Scientist: What is the target, and where does the binder sit?

Colleague: It is LolB, an outer-membrane lipoprotein from Cellvibrionales. The modelled site combines strands rich in basic side chains with a neighbouring hydrophobic loop.

Scientist: Here are the sequences, each numbered sequentially rather than by an antibody scheme.

Target: MKLRLILFIATFLAGCASYNPEKNSSPELWEPNSNRMNDLKDWRISAKLSIKSPYSGFSGRIDWTQKESSYQILISGPLGFGLARIEGNETSAHMEHKNESFVGSPDKLLSDAIGIPIPIDGWRWWLSGSPSPIGGPVEFADIVLDSHATSFSQDGWYLSFSDYSLTPIGYLPGKITGQSDQLSFKLIVSKWRNPNN

Starting nanobody: QVQLVESGGGSVQAGGSLRLSCAASGSNFEKLPMGWYRQAPGKQRELVAAINNGGDTNYADFVKGRFTISRDNAKNTVYLQMNSLKPEDTAVYYCKAVDVDSDDEAEWPEYWGQGTQVTVSS

Co-folded model of the target and the binder:
Amino acid sequence: MKLRLILFIATFLAGCASYNPEKNSSPELWEPNSNRMNDLKDWRISAKLSIKSPYSGFSGRIDWTQKESSYQILISGPLGFGLARIEGNETSAHMEHKNESFVGSPDKLLSDAIGIPIPIDGWRWWLSGSPSPIGGPVEFADIVLDSHATSFSQDGWYLSFSDYSLTPIGYLPGKITGQSDQLSFKLIVSKWRNPNN
Amino acid sequence: QVQLVESGGGSVQAGGSLRLSCAASGSNFEKLPMGWYRQAPGKQRELVAAINNGGDTNYADFVKGRFTISRDNAKNTVYLQMNSLKPEDTAVYYCKAVDVDSDDEAEWPEYWGQGTQVTVSS
């Protein structure tokens, strides 16, 4: 009994050393761009997406392939509905939606397809659990030491990450949520893939 | 919890018509994408037609032009008008609804009716 209690306490203390999700709310412990941005330029996510605002909502699936600055985003609904296909780079994109073709910025095209404003420039980085390197300051970071973020704020968004698992392209979140003053979104990840197979 | 009841199945000669109905209860019907699937003996269940909550439609290639899906939100009902029926349309037809308001799980909750038999004789 005494030995089991000692082992439990030691295991708990060792677990506490590795389990520290709320002690790292300081920006000084977060290296916002160099440690994460350089590691993951190529990725593919398939996820269920929900977005809510005071006036409307969206529920669909997103399949997003990112290769350096280039991307392909497919948004679809249930029952075989295809809603939009967006392809492009940082400055321009082409979208096919309801048998029509559009050219514009990626943020505008995605927002038009979903009917709700979406911060796609942030999402490119946030979905993998990393802050945007071109965004504003990162605040209120909560980090599992030497591993991954569980939450942070950037650009007026509060972001949360959970259900991390080892994927073919790294240790990545299975659930991503974001909250601003007017919008919330949630992605429930089905699969992370290496887009280069 | 959503409950779905199909009706309107039966036997008809080739070239004939049937109208299937699917009445929904127990949920906010306007927020339910709905569709018809069919399953012939020994085959996998396959999409026939779907209609989303905004009224957009989607049809399988093999039935486009012969079948029409529609919805009546006042009656909480989805219809499948089936024209120019062929013997290969013989199957059990199932109504499906998807609860897109659920956002906590990797998959949307899906609801199925019990099915209605359609038999097309040559």
């Amino acid at each position: 009994m005494k030995l089991r209690l000692i082992l439990f306490i030691a295991t708990f203390l060792a677990g506490c050393a590795s389990y520290n999700p709320e002690k790292n709310s300081s920006p000084e412990l977060w290296e916002p761009n160099s440690n994460r941005m350089n590691d993951l330029k190529d990725w593919r996510i398939s996820a269920k997406l929900s977005i809510k605002s005071p006036y409307s909502g969206f529920s669909g699936r997103i399949d997003w392939t990112q290769k350096e600055s280039s991307y392909q985003i497919l948004i679809s609904g249930p029952l075989g509905f295809g809603l939009a296909r967006i392809e492009g780079n940082e400055t321009s994109a082409h979208m096919e939606h309801k048998n029509e073709s559009f050219v514009g910025s990626p943020d505008k095209l995605l927002s038009d397809a979903i009917g709700i404003p979406i911060p796609i420039d942030g999402w490119r980085w946030w979905l993998s659990g990393s802050p945007s390197p071109i965004g504003g300051p990162v605040e209120f970071a909560d980090i599992v030491l030497d591993s991954h973020a569980t939450s942070f704020s950037q650009d007026g968004w509060y972001l949360s990450f959970s259900d991390y698992s080892l994927t073919p392209i790294g240790y990545l979140p299975g659930k991503i949520t974001g909250q601003s003053d007017q919008l919330s979104f949630k992605l429930i990840v089905s699969k992370w893939r290496n887009p280069n197979n | 919890q959503v409950q779905l009841v199909e009706s309107g199945g039966g036997s008809v000669q080739a070239g004939g018509s049937l109208r299937l109905s699917c009445a929904a209860s127990g949920s906010n019907f306007e927020k339910l994408p709905m569709g018809w699937y069919r399953q012939a003996p020994g085959k996998q269940r396959e999409l026939v037609a779907a209609i989303n909550n905004g009224g957009d439609t989607n049809y399988a290639d093999f039935v486009k032009g012969r079948f029409t899906i529609s919805r009546d939100n006042a009656k909480n009902t989805v219809y499948l008008q089936m024209n120019s029926l062929k013997p290969e349309d013989t199957a059990v037809y199932y109504c499906k609804a998807v609860d897109v308001d659920s956002d906590d799980e990797a998959e949307w909750p899906e609801y199925w009716g019990q099915g209605t038999q359609v038999t097309v004789s040559s």

How do we judge a substitution?

Colleague: Nothing is measured in a lab: the structures are computed, and each effect reflects how a prediction model rates the interface.

Scientist: What happens with p.Asn52Tyr in the nanobody's CDR2, plus p.Ala106Pro and p.Trp108Phe in CDR3?

Colleague: Together they are predicted to be beneficial, giving the best design so far. Position 52 moves from LolB's Phe81 to its Pro78. Pro106 keeps alanine's backbone hydrogen bond to target Arg61, adds one to Ser190, and rests against Ile188. The smaller Phe108 still covers target Lys48, Gly60 and Pro78. Proline may stiffen CDR3 while adding nonpolar contact, but no substitution can take sole credit.

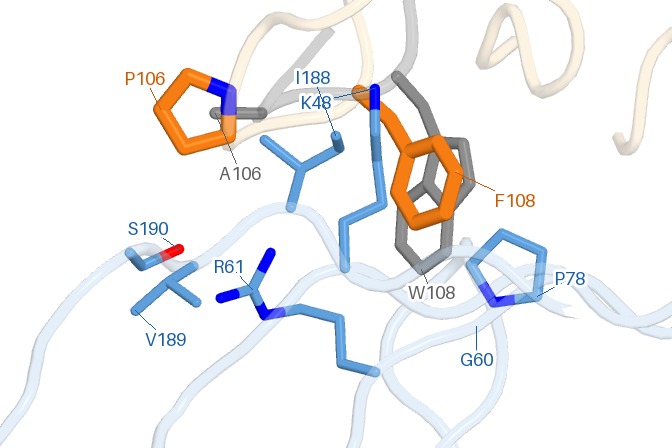
p.Trp108Phe and p.Ala106Pro near target Lys48, Arg61, Pro78 and Ile188, with old side chains gray, new ones orange and target residues blue. These views use one predicted model apiece and draw its polar contacts as dashes; the discussion ignores those that don't recur across predictions.

Scientist: Building on that, what about p.Ser102Asp and p.Glu107Tyr in CDR3?

Colleague: The pair is predicted to be beneficial and is carried forward. Ser102 hydrogen-bonds to LolB's Lys48, whereas Asp102 forms salt bridges with Lys52 and Lys186, and the nanobody's Asp103 now pairs with Lys48. Tyr107 lies against target Arg61 and Ser190, replacing glutamate's salt bridge and hydrogen bond. Negative charge may be more useful facing the lysines.

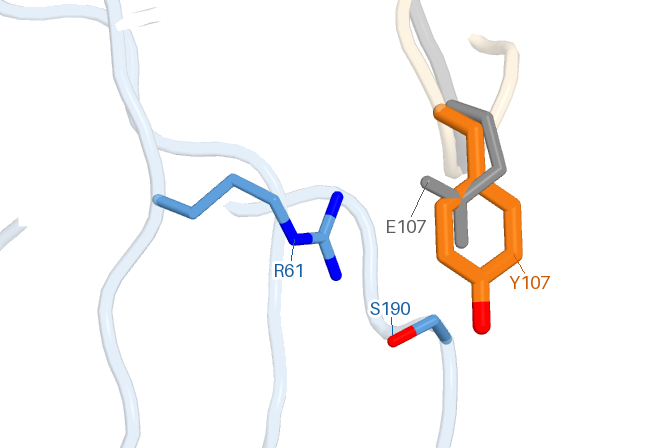
p.Glu107Tyr beside target Arg61 and Ser190.

Scientist: And p.Tyr59Asp in CDR2, with p.Asp104Asn and p.Pro106Ala in CDR3?

Colleague: These are predicted to be strongly deleterious, so the best design so far stands. Asp104 forms salt bridges with LolB's Lys175 and Lys186, but uncharged Asn104 manages only a backbone hydrogen bond to Lys186. Ala106 loses proline's contacts, and the nanobody's Asp102 and Asp103 lose their salt bridges. Position 59 stays peripheral, so the CDR3 substitutions seem the likelier cause.

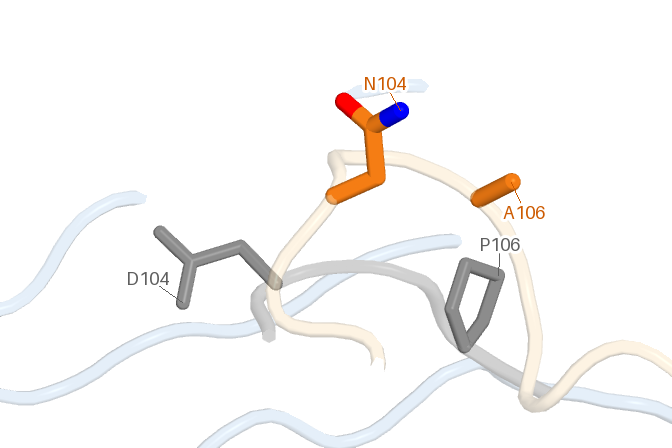
p.Pro106Ala and p.Asp104Asn, with the old binder laid onto the new pose and no target residue close enough to draw.

Scientist: How about p.Asn58Ser in CDR2, with p.Asp103Asn and p.Phe108Arg in CDR3?

Colleague: The predicted effect is strongly deleterious, and the design is dropped. It cannot be placed reliably, so its contacts are unknown. Beforehand, Asn58 touches LolB's Phe81, while Asp103 and Phe108 both engage its Lys48. Removing an acid and adding arginine near that lysine could cause repulsion.

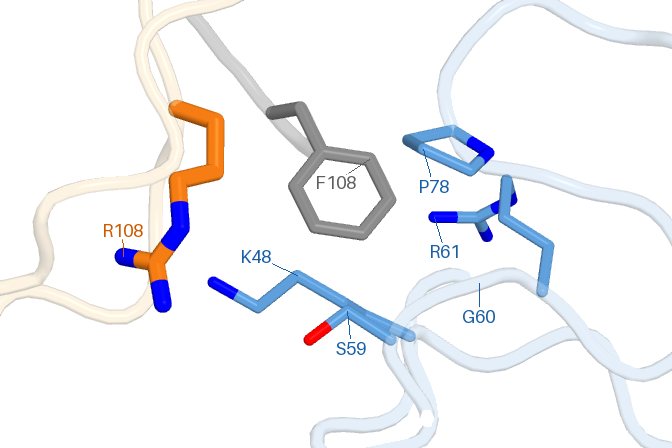
p.Phe108Arg laid onto the earlier design's pose, near target Lys48, Ser59, Gly60, Arg61 and Pro78.

Scientist: What do p.Asn58Trp in CDR2 and p.Val98Leu in CDR3 do?

Colleague: They are predicted to be strongly deleterious and are not kept. Position 58 still meets LolB's Phe81, and position 98 its Pro78 and Leu79. However, the nanobody's Leu47, Ala50 and Lys96 each lose a contact with that stretch. The extra bulk may push it away.

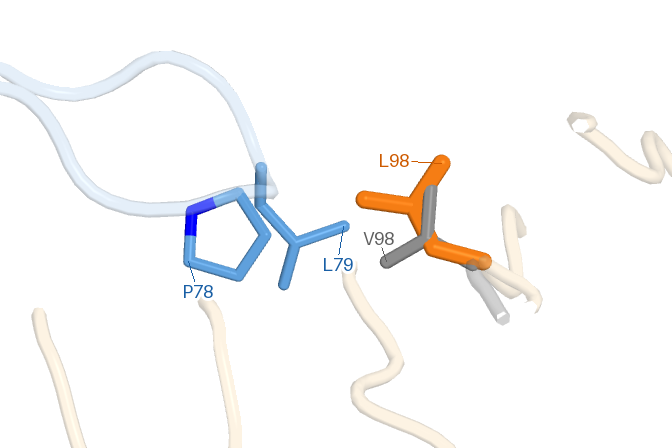
p.Val98Leu near target Pro78 and Leu79, with the old binder laid onto the new pose.

Scientist: Suppose CDR3 takes p.Asp103Leu and p.Glu105Leu?

Colleague: That is predicted to be neutral, leaving the best design so far in place. Position 103 trades its salt bridge with LolB's Lys48 for a backbone hydrogen bond, and position 105 keeps its own backbone bond to that lysine. The nanobody's Tyr107 also loses its contacts. Both acids look dispensable, perhaps because backbone bonds need no particular side chain.

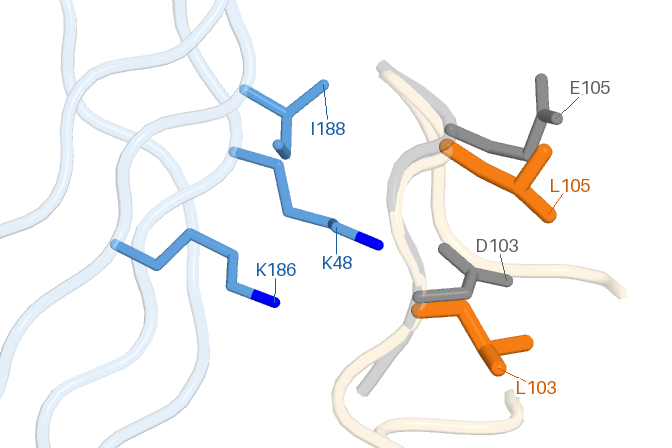
p.Asp103Leu and p.Glu105Leu near target Lys48, Lys186 and Ile188.

Scientist: What about p.Ala50Tyr, p.Tyr52Ala and p.Asn58Val, all in CDR2?

Colleague: This set is rejected, as it is predicted to be strongly deleterious. Ala50 touches LolB's Leu79 and Phe81, but Tyr50 retains only Leu79. Ala52 loses tyrosine's contact with target Pro78, while Val58 stays on Phe81. The nanobody's Pro33 and Leu47 lose contacts too, suggesting that relocating the large ring spoils the fit around the loop.

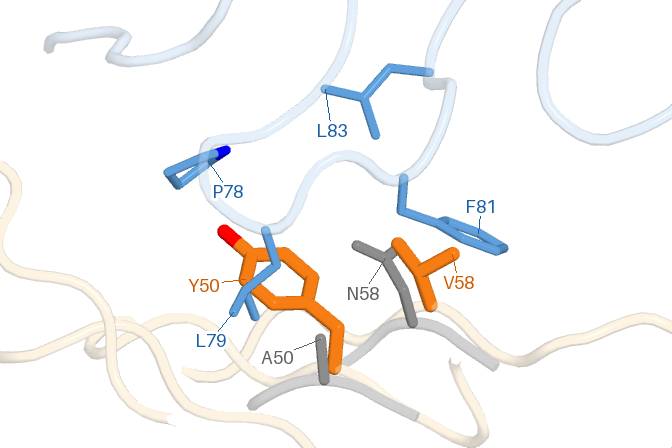
p.Ala50Tyr and p.Asn58Val near target Pro78, Leu79, Phe81 and Leu83.

Scientist: And exchanging acids in CDR3, with p.Asp104Glu and p.Glu105Asp?

Colleague: A neutral effect is predicted, and neither is adopted. Glu104 keeps the salt bridge to LolB's Lys175 but loses Lys186 and Ile188. Asp105 preserves the backbone bond to target Lys48. At 104, charge may matter more than exact length.

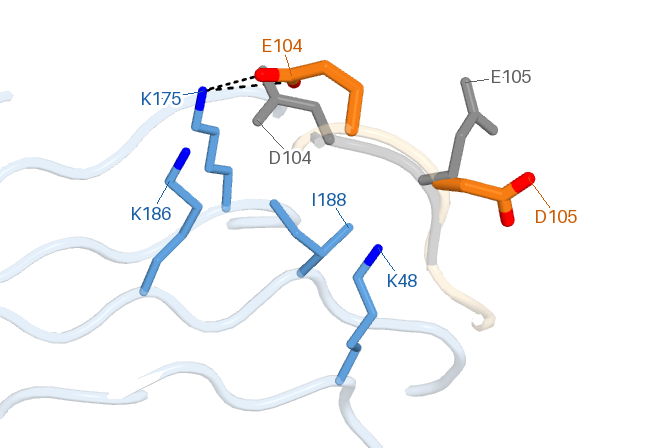
p.Asp104Glu and p.Glu105Asp near target Lys48, Lys175, Lys186 and Ile188.

Scientist: How do p.Pro106Gly and p.Tyr107Glu fare in CDR3?

Colleague: They are predicted to be deleterious and are set aside. Glu107 regains its salt bridge with LolB's Arg61, but Gly106 swaps proline's contacts with Arg61, Ile188 and Ser190 for a backbone bond to Lys48. The nanobody's Asp102 and Asp103 exchange salt bridges for hydrogen bonds. Flexible glycine plausibly lets the loop rearrange.

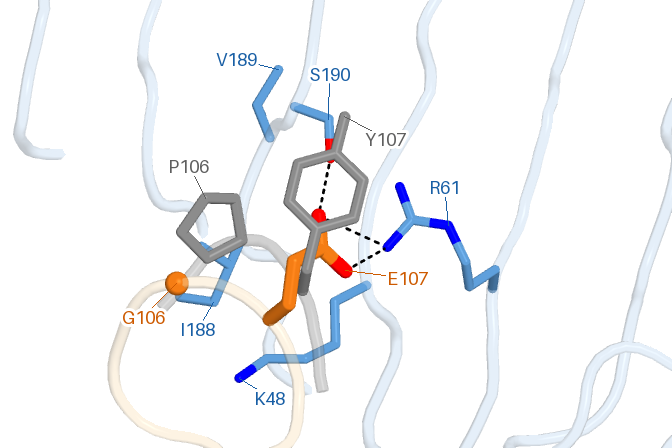
p.Pro106Gly and p.Tyr107Glu near target Lys48, Arg61, Ile188 and Ser190.

Scientist: What if CDR3 carries p.Val100Tyr, p.Asp104Trp and p.Pro106Tyr?

Colleague: The prediction is strongly deleterious, so these are discarded. No dependable binding arrangement emerges. The original residues fit against LolB's Ser59, Pro78 and Ile188, where large rings might crowd the surface, and tryptophan cannot replace Asp104's salt bridges.

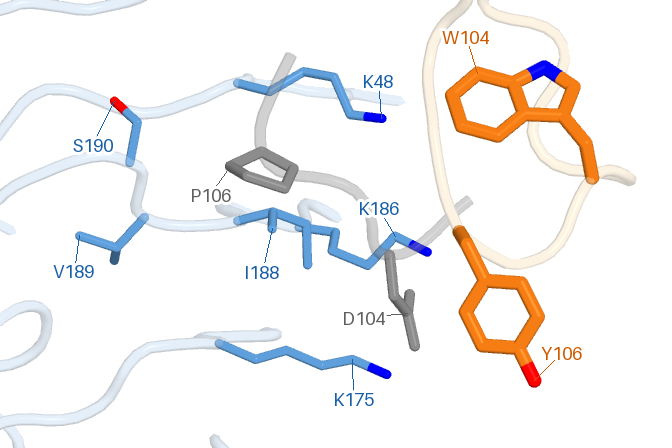
p.Asp104Trp and p.Pro106Tyr laid onto the earlier design's pose, near target Lys175, Lys186, Ile188 and Ser190.

Scientist: And p.Pro33Ala in CDR1, with p.Pro106Val and p.Tyr107Asp in CDR3?

Colleague: This combination is predicted to be neutral and is not carried forward. Ala33 keeps LolB's Leu79 but loses Pro78, and Asp107 only grazes the target. Val106 reproduces proline's contacts with target Arg61, Ile188 and Ser190. A compact nonpolar side chain apparently suffices there, and Tyr107 seems inessential.

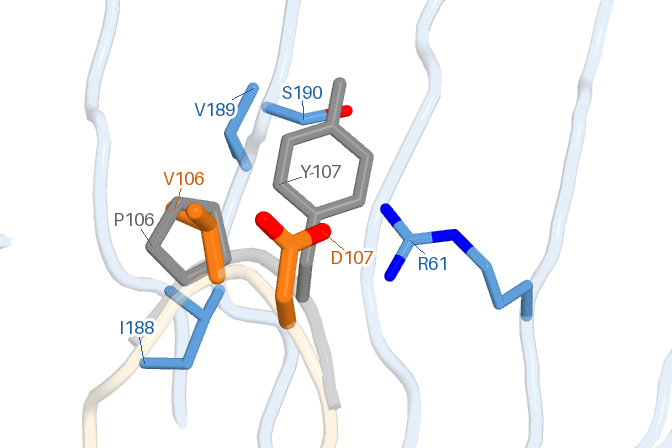
p.Pro106Val and p.Tyr107Asp near target Arg61, Ile188 and Ser190.

Scientist: What about p.Ile51Leu in CDR2 and p.Lys96Leu in CDR3?

Colleague: Both together are predicted to be neutral, so the best design so far is unchanged. Position 51 remains at the margin, and Leu96 touches LolB's Leu79 as lysine does. That contact probably relies on the hydrocarbon chain rather than the charge.

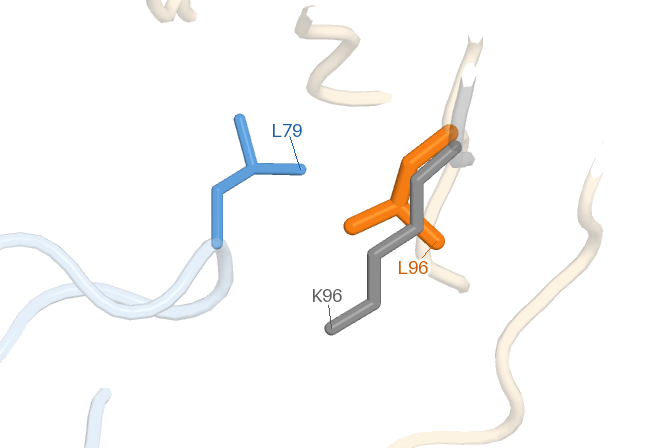
p.Lys96Leu beside target Leu79.

Scientist: How about p.Pro33Ala in CDR1, with p.Glu105Ser and p.Phe108Asp in CDR3?

Colleague: The design is predicted to be deleterious and is not kept. Ala33 and Ser105 preserve the old contacts. Asp108 gains a salt bridge to LolB's Lys48 but gives up the ring's contact with Ser59, Gly60 and Pro78. Since substitutions at 33 and 105 appear in neutral designs, the lost ring is the main suspect.

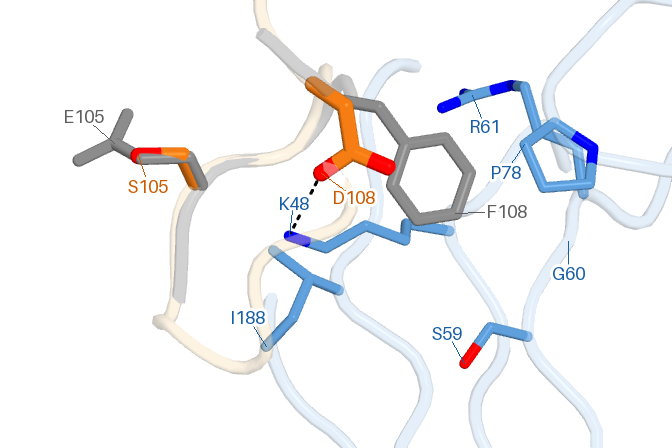
p.Phe108Asp and p.Glu105Ser near target Lys48, Ser59, Gly60 and Pro78.

Scientist: And p.Met34Ile in CDR1 with p.Asn58Asp in CDR2?

Colleague: These are predicted to be beneficial, making a new best design so far. Position 34 still only brushes LolB's Leu79, and Asp58 meets its Phe81 as asparagine does. The contacts do not explain the gain.

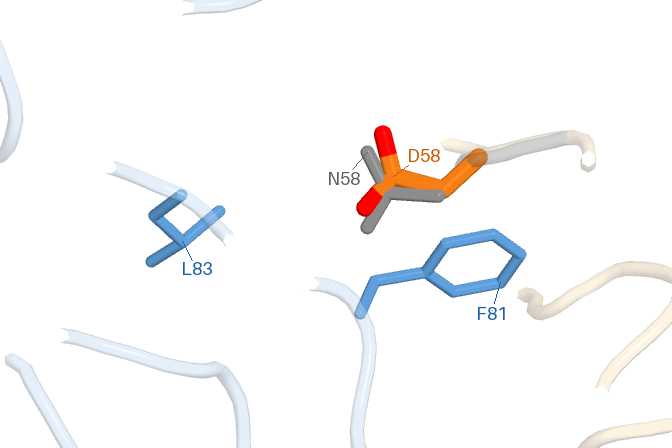
p.Asn58Asp near target Phe81 and Leu83.

Scientist: From there, what do p.Pro33Ile in CDR1 and p.Asp104Pro in CDR3 do?

Colleague: They are predicted to be strongly deleterious and are dropped. Ile33 still touches LolB's Pro78 and Leu79, but the nanobody's Ala50, Tyr52 and Val98 each lose a contact there. Pro104 forfeits aspartate's salt bridges and has no stable partner. Crowding at 33 and lost charge at 104 could both contribute.

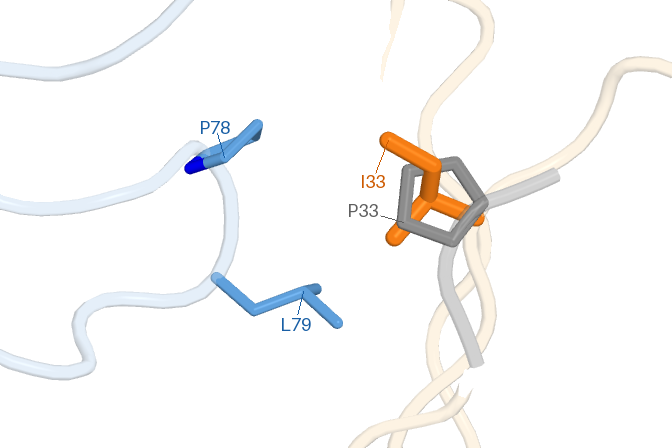
p.Pro33Ile beside target Pro78 and Leu79.

Scientist: Which design is best overall?

Colleague: The one carrying p.Met34Ile, p.Asn52Tyr, p.Asn58Asp, p.Ser102Asp, p.Ala106Pro, p.Glu107Tyr and p.Trp108Phe. It is predicted to be far better than the start, with a confidently modelled interface.

Its sequence: QVQLVESGGGSVQAGGSLRLSCAASGSNFEKLPIGWYRQAPGKQRELVAAIYNGGDTDYADFVKGRFTISRDNAKNTVYLQMNSLKPEDTAVYYCKAVDVDDDDEPYFPEYWGQGTQVTVSS

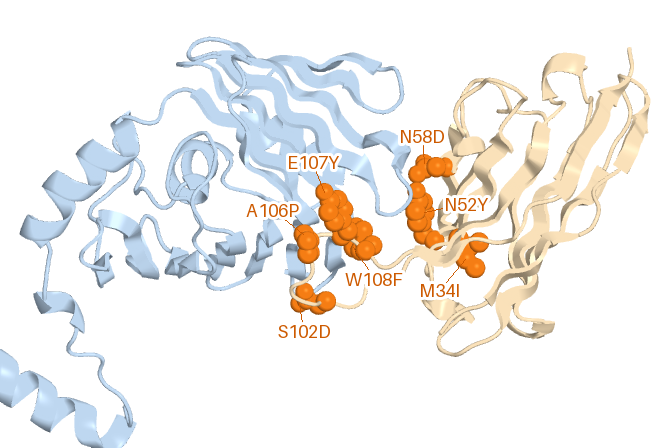
The whole final complex, with the target pale blue, the binder pale orange and side chains that differ from the start as orange spheres.

Scientist: So what does this target want from a binder?

Colleague: The predictions favor a close fit around LolB's Pro78, Leu79 and Phe81, supplied by the nanobody's Pro33, Leu47, Ala50, Tyr52, Asp58, Val98 and Val100. They favor acids at binder positions 102 and 104, facing target Lys52, Lys175 and Lys186. Position 106 suits proline or valine against target Ile188, and 108 suits an aromatic ring over target Gly60 and Pro78. Binder positions 96, 103, 105 and 107 look more tolerant.

Because the substitutions come in groups, individual preferences remain inferences. Still, the predictions argue against added bulk around the hydrophobic loop, losing the acid at 104, a tiny or aromatic residue at 106, and a charge at 108.